The binder covered a surface of an HNH endonuclease from Pseudomonadaceae where loops bearing a tyrosine and a tryptophan lie beside a helix rich in lysine and arginine. The starting design, an 84-residue minibinder, laid its first and third helices across this patch.

Target sequence: MMNLQQAELRAMPRARIADYAPEKLCTRCAEYWPSDREFFYPAGPDRLSSWCKACTNEVRNTKRRAKQ

Starting binder: SPSPEEIMEELLEFVGEEVLPEVLKEARGKSKEEIREIARETLEDLGREELENIARELGNGESAEDLIELMIEIILAEVEEELA

The two are predicted to dock like this:
């Protein structure tokens, strides 16, 4: 069963325009960030990861700590 | 020497270019756990040596296994977005 957070994410636009710049939705934290390599890792020549860098690194740090 | 951030960019670009397309070929109709298994196999088949090199370059105690586990979850998120 899909939980409420997953349903809310499906309803959110994946991109928007803010302050003359495109923004991309991070599907993990549900926040919009500038759609560029400052805020998202690349996922190919013209493609950005679904998660922002902050979420990616949060999961990295959590997994590393859990193994210590 | 590349910075840790440049190393992470190399990792995610490798996975997105080389691994994700192969996972997507098999992902339709599969459960989340099945997709995780496909992703793990694909990462092992295509990327184990590269991931070991990347873990060594990062130098912060992360293993190739840590990176595989992270990449599995990111691949799952990418697959769910593509098939939505």
């Amino acid at each position: 069963m899909m939980n409420l957070q997953q349903a809310e994410l499906r309803a959110m636009p994946r991109a928007r325009i803010a302050d003359y710049a495109p923004e991309k939705l991070c599907t993990r934290c549900a926040e919009y960030w500038p759609s560029d390599r400052e805020f998202f890792y690349p996922a190919g020549p013209d493609r950005l990861s679904s998660w922002c860098k902050a979420c990616t690194n949060e999961v990295r740090n959590t997994k590393r700590r859990a193994k210590q | 020497s590349p910075s840790p951030e440049e190393i992470m960019e190399e990792l995610l670009e490798f996975v997105g270019e080389e691994v994700l397309p192969e996972v997507l070929k098999e992902a339709r109709g599969k459960s989340k756990e099945e997709i995780r298994e496909i992703a793990r196999e694909t990462l092992e088949d295509l990327g184990r040596e590269e991931l070991e090199n990347i873990a060594r370059e990062l130098g912060n105690g992360e293993s190739a296994e840590d990176l595989i586990e992270l990449m599995i979850e990111i691949i799952l998120a990418e697959v769910e977005e593509e098939l939505a």

All structures and binding outcomes here were predicted by computation, and none was measured in an experiment. Each variant was made from the baseline, the best design up to that point, and compared with it. Swaps always refer to binder residues.

## Variant 1: E5D, E57M

In helix 1, E5 lay against target Y41, hydrogen-bonded to it and formed a salt bridge with target K53. E57, in helix 2, had no steady contact. The variant was expected to be a stronger binder and became the baseline. D5 kept both polar links while shifting its packing to target K53, and M57 stayed off the interface. The binder's loop also gained contact with target R64. The shorter acid may have fitted better, though neither swap was tested alone.

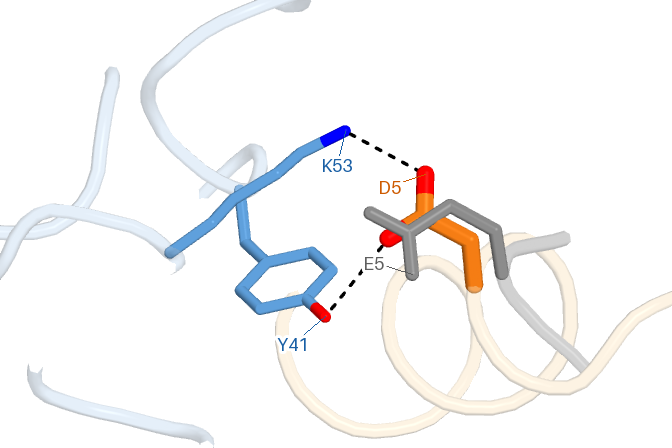
E5D beside target Y41 and K53, with the old side chain gray, the new one orange and target residues blue. Throughout, dashed lines are the polar contacts of just the one model drawn; the text goes by what most predictions agree on, which may be fewer bonds.

## Variant 2: E73K, E82I

On helix 3, E73 rested on target W51 and E82 paired with target R47. Predicted binding was about the same, so the baseline stood. K73 sat near the like-charged target K63, while I82 lay against target R47. Neither acid appeared essential.

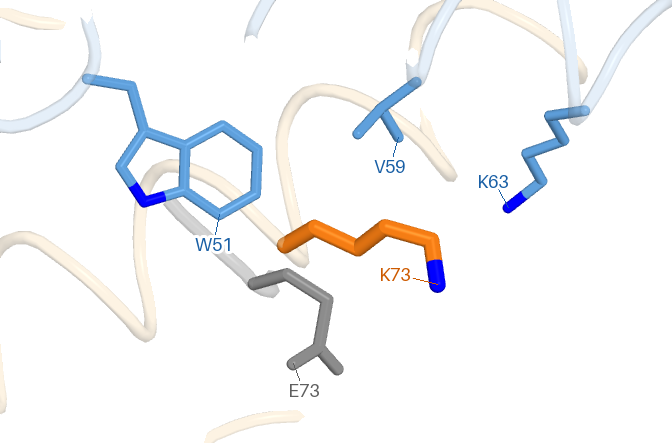
E73K with target W51, V59 and K63.

## Variant 3: L58Y, L70V

Both leucines touched target R60, and L70, in helix 3, also covered target V59. A weaker binder was expected, and the swaps were dropped. Y58 found no steady partner, and V70 traded target V59 for K63. Losing the leucines' fit against the target helix was a plausible cause.

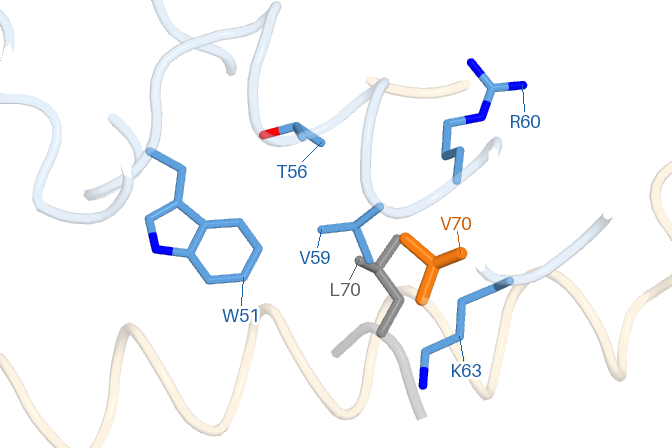
L70V among target W51, T56, V59, R60 and K63.

## Variant 4: L12S, N60Q

L12 in helix 1 leaned on target Y41, and N60 in the loop on target R64. This pair was expected to make a stronger binder and was carried forward. S12 touched both Y41 and P42 of the target. Q60 only grazed target R64, which gained a salt bridge to binder E62. A small polar residue may have suited the target's loop better than leucine, and the new charge pair may also have helped.

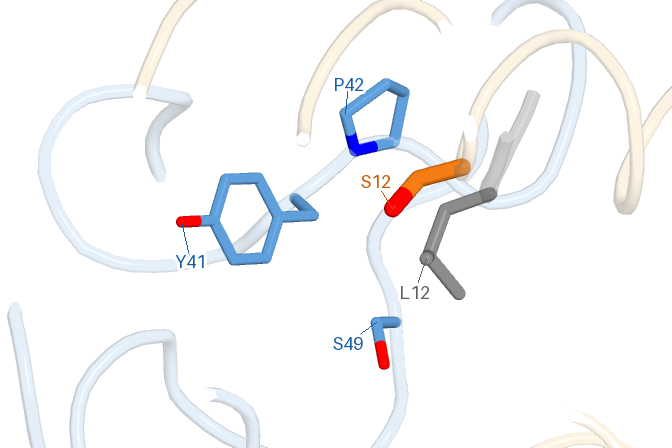
L12S beside target Y41, P42 and S49.

## Variant 5: L20F, E62R

L20 in helix 1 brushed target A43 and R47, while the loop's E62 bridged target R60 and R64. The result was expected to be a weaker binder and was set aside. F20 settled on target R47. R62 hydrogen-bonded to the backbone of target R60, but replacing two salt bridges with adjacent positive charges probably outweighed that gain.

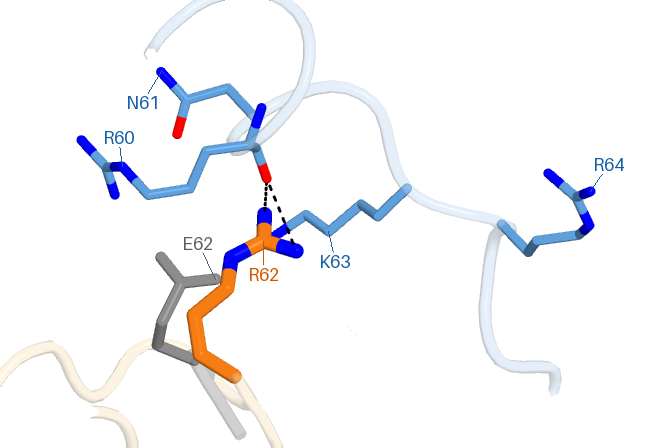
E62R with target R60, N61, K63 and R64.

## Variant 6: M8N, S12V, E62W

M8 in helix 1 spanned target Y41 and R60, S12 met target Y41 and P42, and E62 paired with target R60 and R64. The prediction was for a much weaker binder, leaving the baseline unchanged. N8 hydrogen-bonded to target Y41 and N57, V12 touched target Y41 and A43, and W62 lay on both arginines without balancing their charge. Binder E9 and E13 lost salt bridges too, so reduced charge pairing likely contributed.

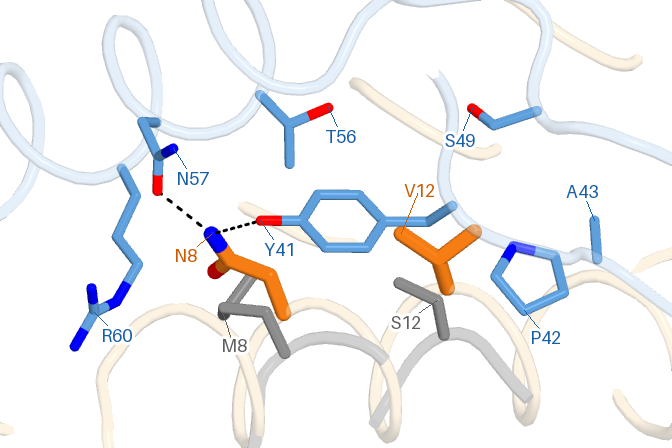
M8N and S12V near target Y41, P42, A43, N57 and R60.

## Variant 7: M8N, D66I, E69Q

M8 contacted target Y41 and R60. In helix 3, D66 touched target R64 and paired with target K67, while E69 met target K63. This variant was expected to be a far weaker binder and was discarded. It could not be placed reliably on the target, so no contacts explained the loss. Sharing M8N with variant 6 cast suspicion on that swap without isolating it.

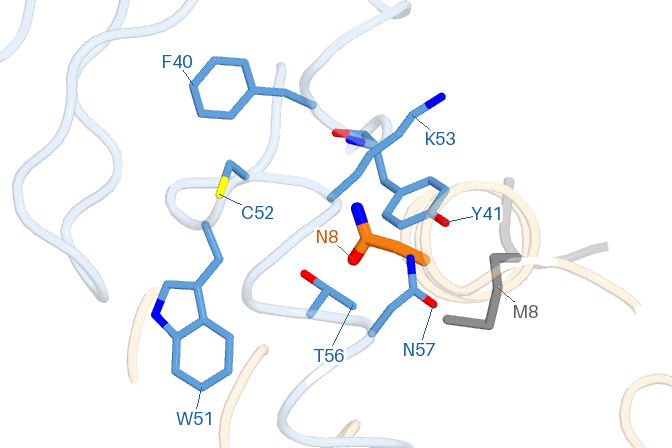
M8N, overlaid on the baseline's pose, near target Y41, W51, T56 and N57.

## Variant 8: E69L, E73R, E81D

Along helix 3, E69 rested on target K63, E73 skimmed target W51 and K63, and E81 paired with target R14. Together the swaps were expected to give a weaker binder, and none was kept. L69 hardly reached target K63, R73 lay over target W51 and V59, and D81 retained the salt bridge. Removing two acids and adding a base may have been unfavorable beside this positive surface.

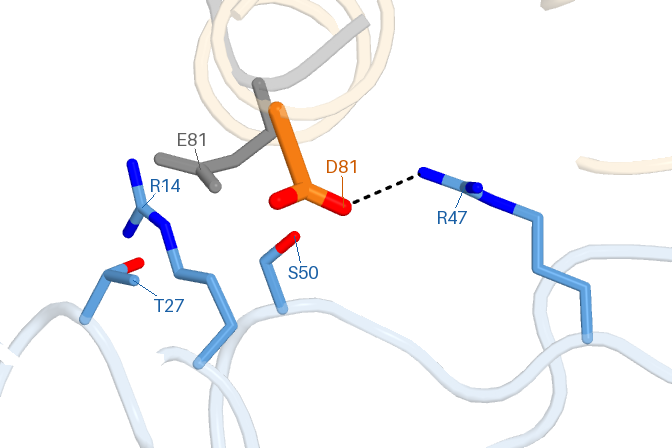
E81D with target R14, T27, R47 and S50.

## Variant 9: L20N, E78R

L20 made glancing contact with target A43 and R47. E78, in helix 3, paired with target R47 and hydrogen-bonded to target S49 and S50. A much weaker binder was expected, so the baseline stayed. The binder shifted on the target, leaving N20 without a partner and R78 against target Y41, close to target R60. A long, positive side chain was probably hard to accommodate at the original site beside target R47.

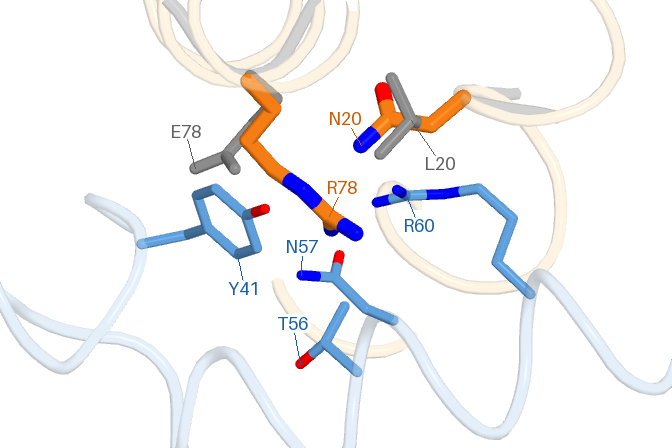
E78R and L20N with target Y41, T56, N57 and R60, the old binder overlaid on the new pose.

## Variant 10: E9W, D66E

E9 in helix 1 touched target Y41 and paired with target K53; D66 touched target R64 and paired with target K67. Expected binding hardly changed, and the swaps were not adopted. W9 spread over target R37, Y41 and P42, while E66 touched target K67 without a salt bridge. The broad ring's packing may have offset the lost charge pairs.

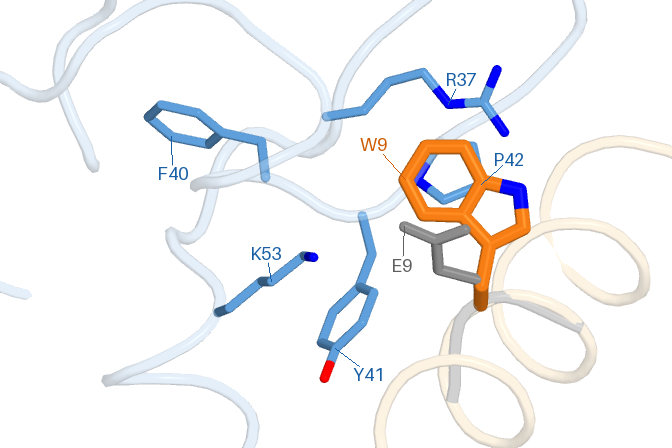
E9W among target R37, F40, Y41, P42 and K53.

## Variant 11: S12N, E81D

S12 sat against target Y41 and P42, and E81 formed a salt bridge with target R14. The variant was expected to bind about as well as the baseline, which was retained. N12 still touched target Y41, while D81 kept its bridge and added a hydrogen bond to target S50. Both conservative swaps seemed tolerated, pointing toward positions 69 and 73 for the loss in variant 8.

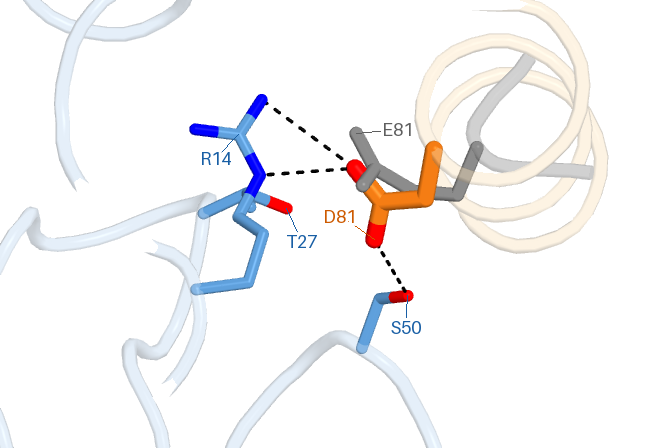
E81D beside target R14, T27 and S50.

## Variant 12: L67T, E73L

These helix 3 residues made only light contact, L67 with target R60 and E73 with target W51 and K63. The design was expected to be a weaker binder and went no further. T67 had no steady contact, and L73 merely brushed target W51, V59 and K63. These small changes did not readily explain the result.

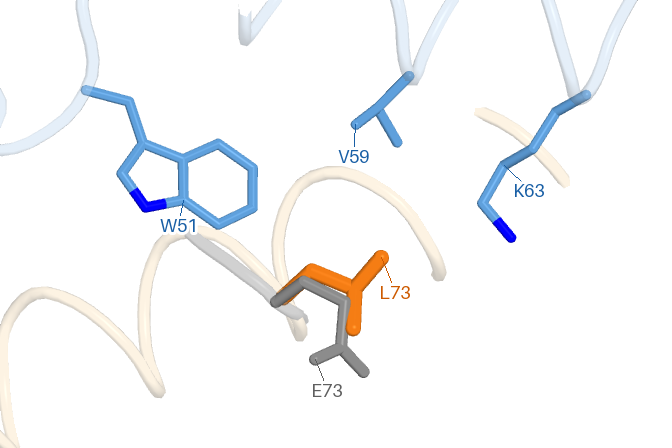
E73L with target W51, V59 and K63.

## Variant 13: E17Q, L70R

E17 in helix 1 touched target P45, and L70 nestled among target T56, V59 and R60. Expected to be a far weaker binder, the variant was rejected. No dependable binding arrangement emerged. The likelier culprit was L70R, which put a positive charge into a nonpolar contact beside target R60.

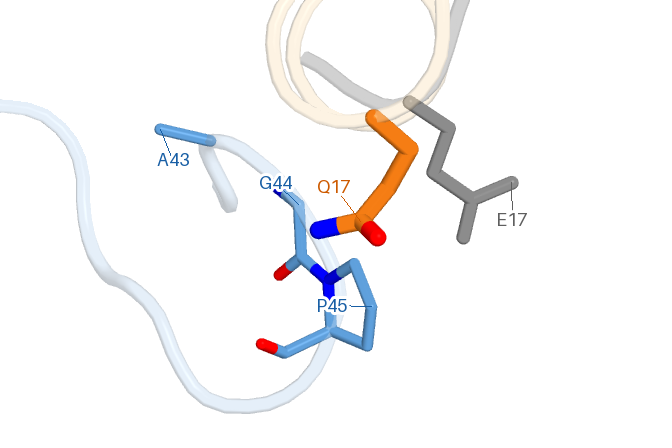
E17Q, overlaid on the baseline's pose, beside target A43, G44 and P45.

## Variant 14: Q60E, M71Y, E78M

Q60 grazed target R64, M71 in helix 3 had no steady contact, and E78 made polar links to target R47, S49 and S50. The combination was expected to be a stronger binder and became the baseline. All three new side chains made only faint contact: E60 with target R64, Y71 with target T56, and M78 with target A43, R47, S49 and S50. However, binder S12 and E13 gained hydrogen bonds to the target backbone at P42 and G44, respectively. Better seating of helix 1 may have outweighed the lost links.

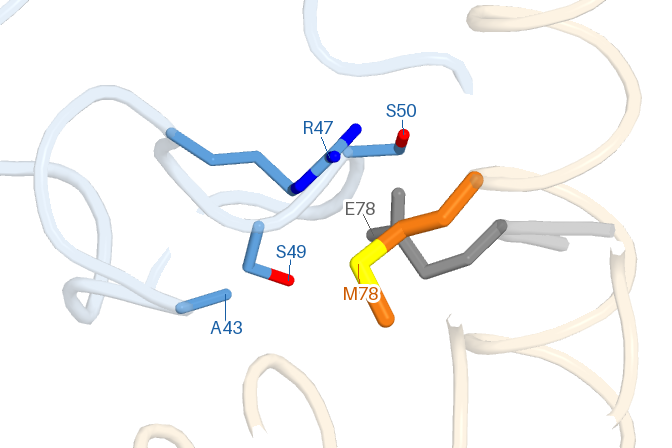
E78M among target A43, R47, S49 and S50.

## Variant 15: E9W, E80W, E81W

E9 now paired with target R37 and touched target Y41 and P42. Near the end of helix 3, E80 skimmed target R14, and E81 bonded to target K24 and S50. The three tryptophans were expected to make a weaker binder and were dropped. W9 lay on target R37 and P42, W80's backbone hydrogen-bonded to target R10, and W81 covered target Q6, R10 and T27. The added packing apparently did not repay the lost salt bridges.

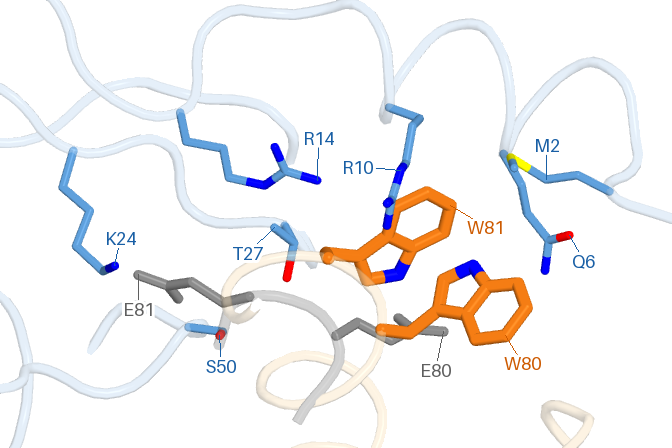
E81W and E80W near target Q6, R10, R14, K24, T27 and S50.

## Variant 16: D5E, S12L

These swaps restored two starting residues. D5 had bonded to target Y41 and K53, while S12 had touched target Y41 and hydrogen-bonded to the backbone of target P42. A far weaker binder was expected, so D5 and S12 stayed. E5 kept both polar links, but L12 could only lean on target Y41, lacking a hydroxyl for the backbone bond. Alongside variants 1 and 4, this suggested that at least one of the shorter side chains mattered considerably.

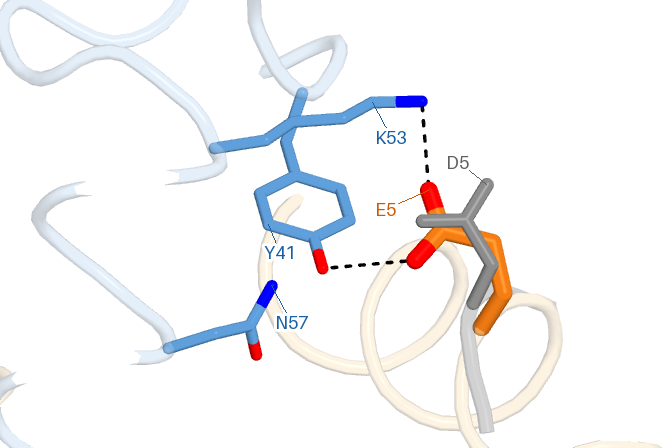
D5E beside target Y41, K53 and N57.

## Variant 17: E17T, E82K

E17 rested on target G44, and E82 paired with target R47. The variant was expected to be neither a stronger nor a weaker binder, and the baseline held. T17 just reached target G44 and P45, and K82 sat near the positive target R47. Tolerance of even a charge reversal suggested that this salt bridge at the helix end contributed little.

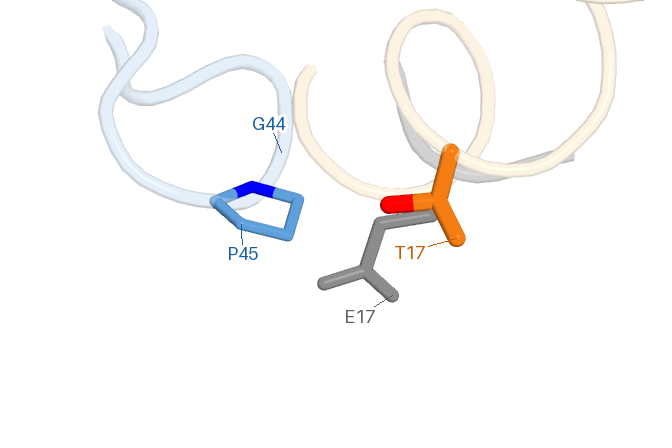
E17T beside target G44 and P45.

## Variant 18: G61N, E62M, A77M

In the loop, G61 brushed target R64 and E62 bridged target R60 and R64. In helix 3, A77's backbone hydrogen-bonded to target S50. This design was expected to be a much weaker binder and was not kept. Neither N61 nor M62 held a steady contact, and M77 only grazed target R37. Losing the acid at 62 was again a likely cause, though replacing a flexible glycine or enlarging the alanine could also have hurt.

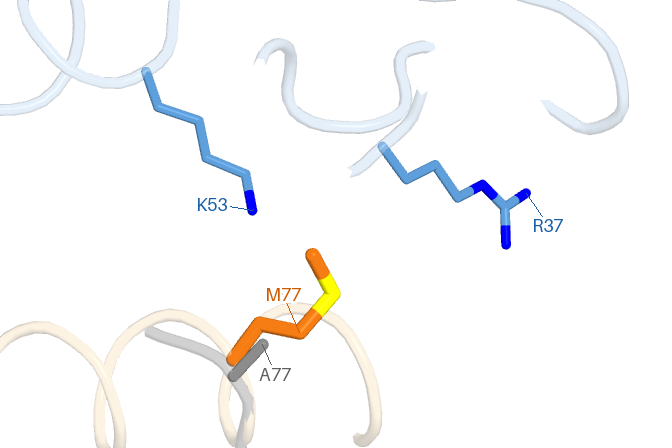
A77M with target R37 and K53, the old binder overlaid on the new pose.

## Variant 19: E13Q, E82Q

E13 in helix 1 hydrogen-bonded to the target backbone at P42 and G44, and E82 paired with target R47. Predicted binding was essentially unchanged, and the baseline remained. Q13 preserved those hydrogen bonds and added one to the backbone of target A43, while Q82 scarcely met target R47. An amide can bond to backbone without carrying a charge, which probably explained the tolerance at 13.

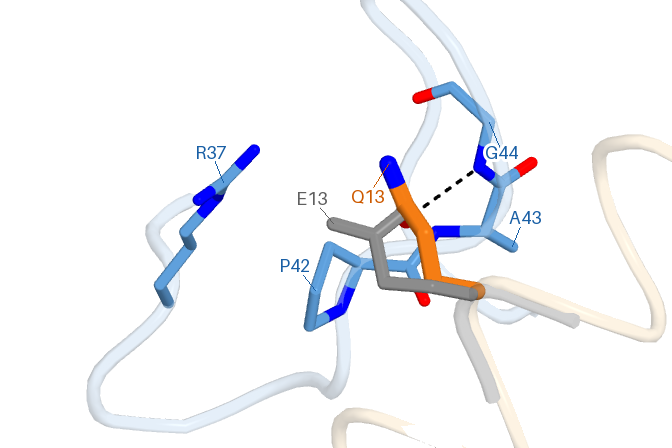
E13Q with target R37, P42, A43 and G44.

## What the target favored

The best design was variant 14, carrying E5D, L12S, E57M, N60E, M71Y and E78M relative to the start. It was expected to be a far stronger binder than the starting design, and its interface was modelled with confidence.

Final binder: SPSPDEIMEELSEFVGEEVLPEVLKEARGKSKEEIREIARETLEDLGREELENIARMLGEGESAEDLIELYIEIILAMVEEELA

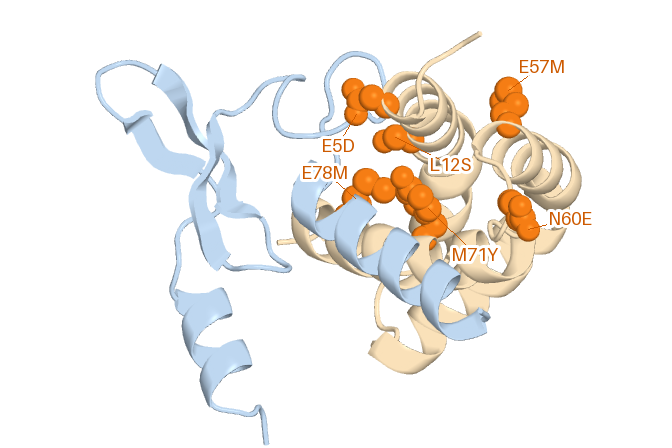
The final complex, with the target pale blue, the binder pale orange and side chains that differ from the start as orange spheres.

Because swaps always came in groups, preferences at single positions remained inferences. Along the target loop from Y41 to G44, the predictions favored a close-fitting helix 1: aspartate at 5 to link target Y41 and K53, methionine at 8 to span target Y41 and R60, and a small polar residue at 12. Either glutamate or glutamine served at 13 for bonding to the target backbone.

Against the target's basic helix, they favored glutamate at binder position 62, paired with target R60 and R64, and an acid at 66 near target K67. Every variant that replaced E62 was expected to be a weaker binder. Binder L58, L70 and I74 supplied nonpolar packing across target R60, V59 and W51. Binder positions 17 and 82 were permissive, either acid served at 81, and methionine was accepted at 78.

The predictions argued against arginine at binder positions 62, 70 or 78, asparagine at 8, branched hydrophobic residues at 12, and trading several charge pairs for tryptophan bulk at once.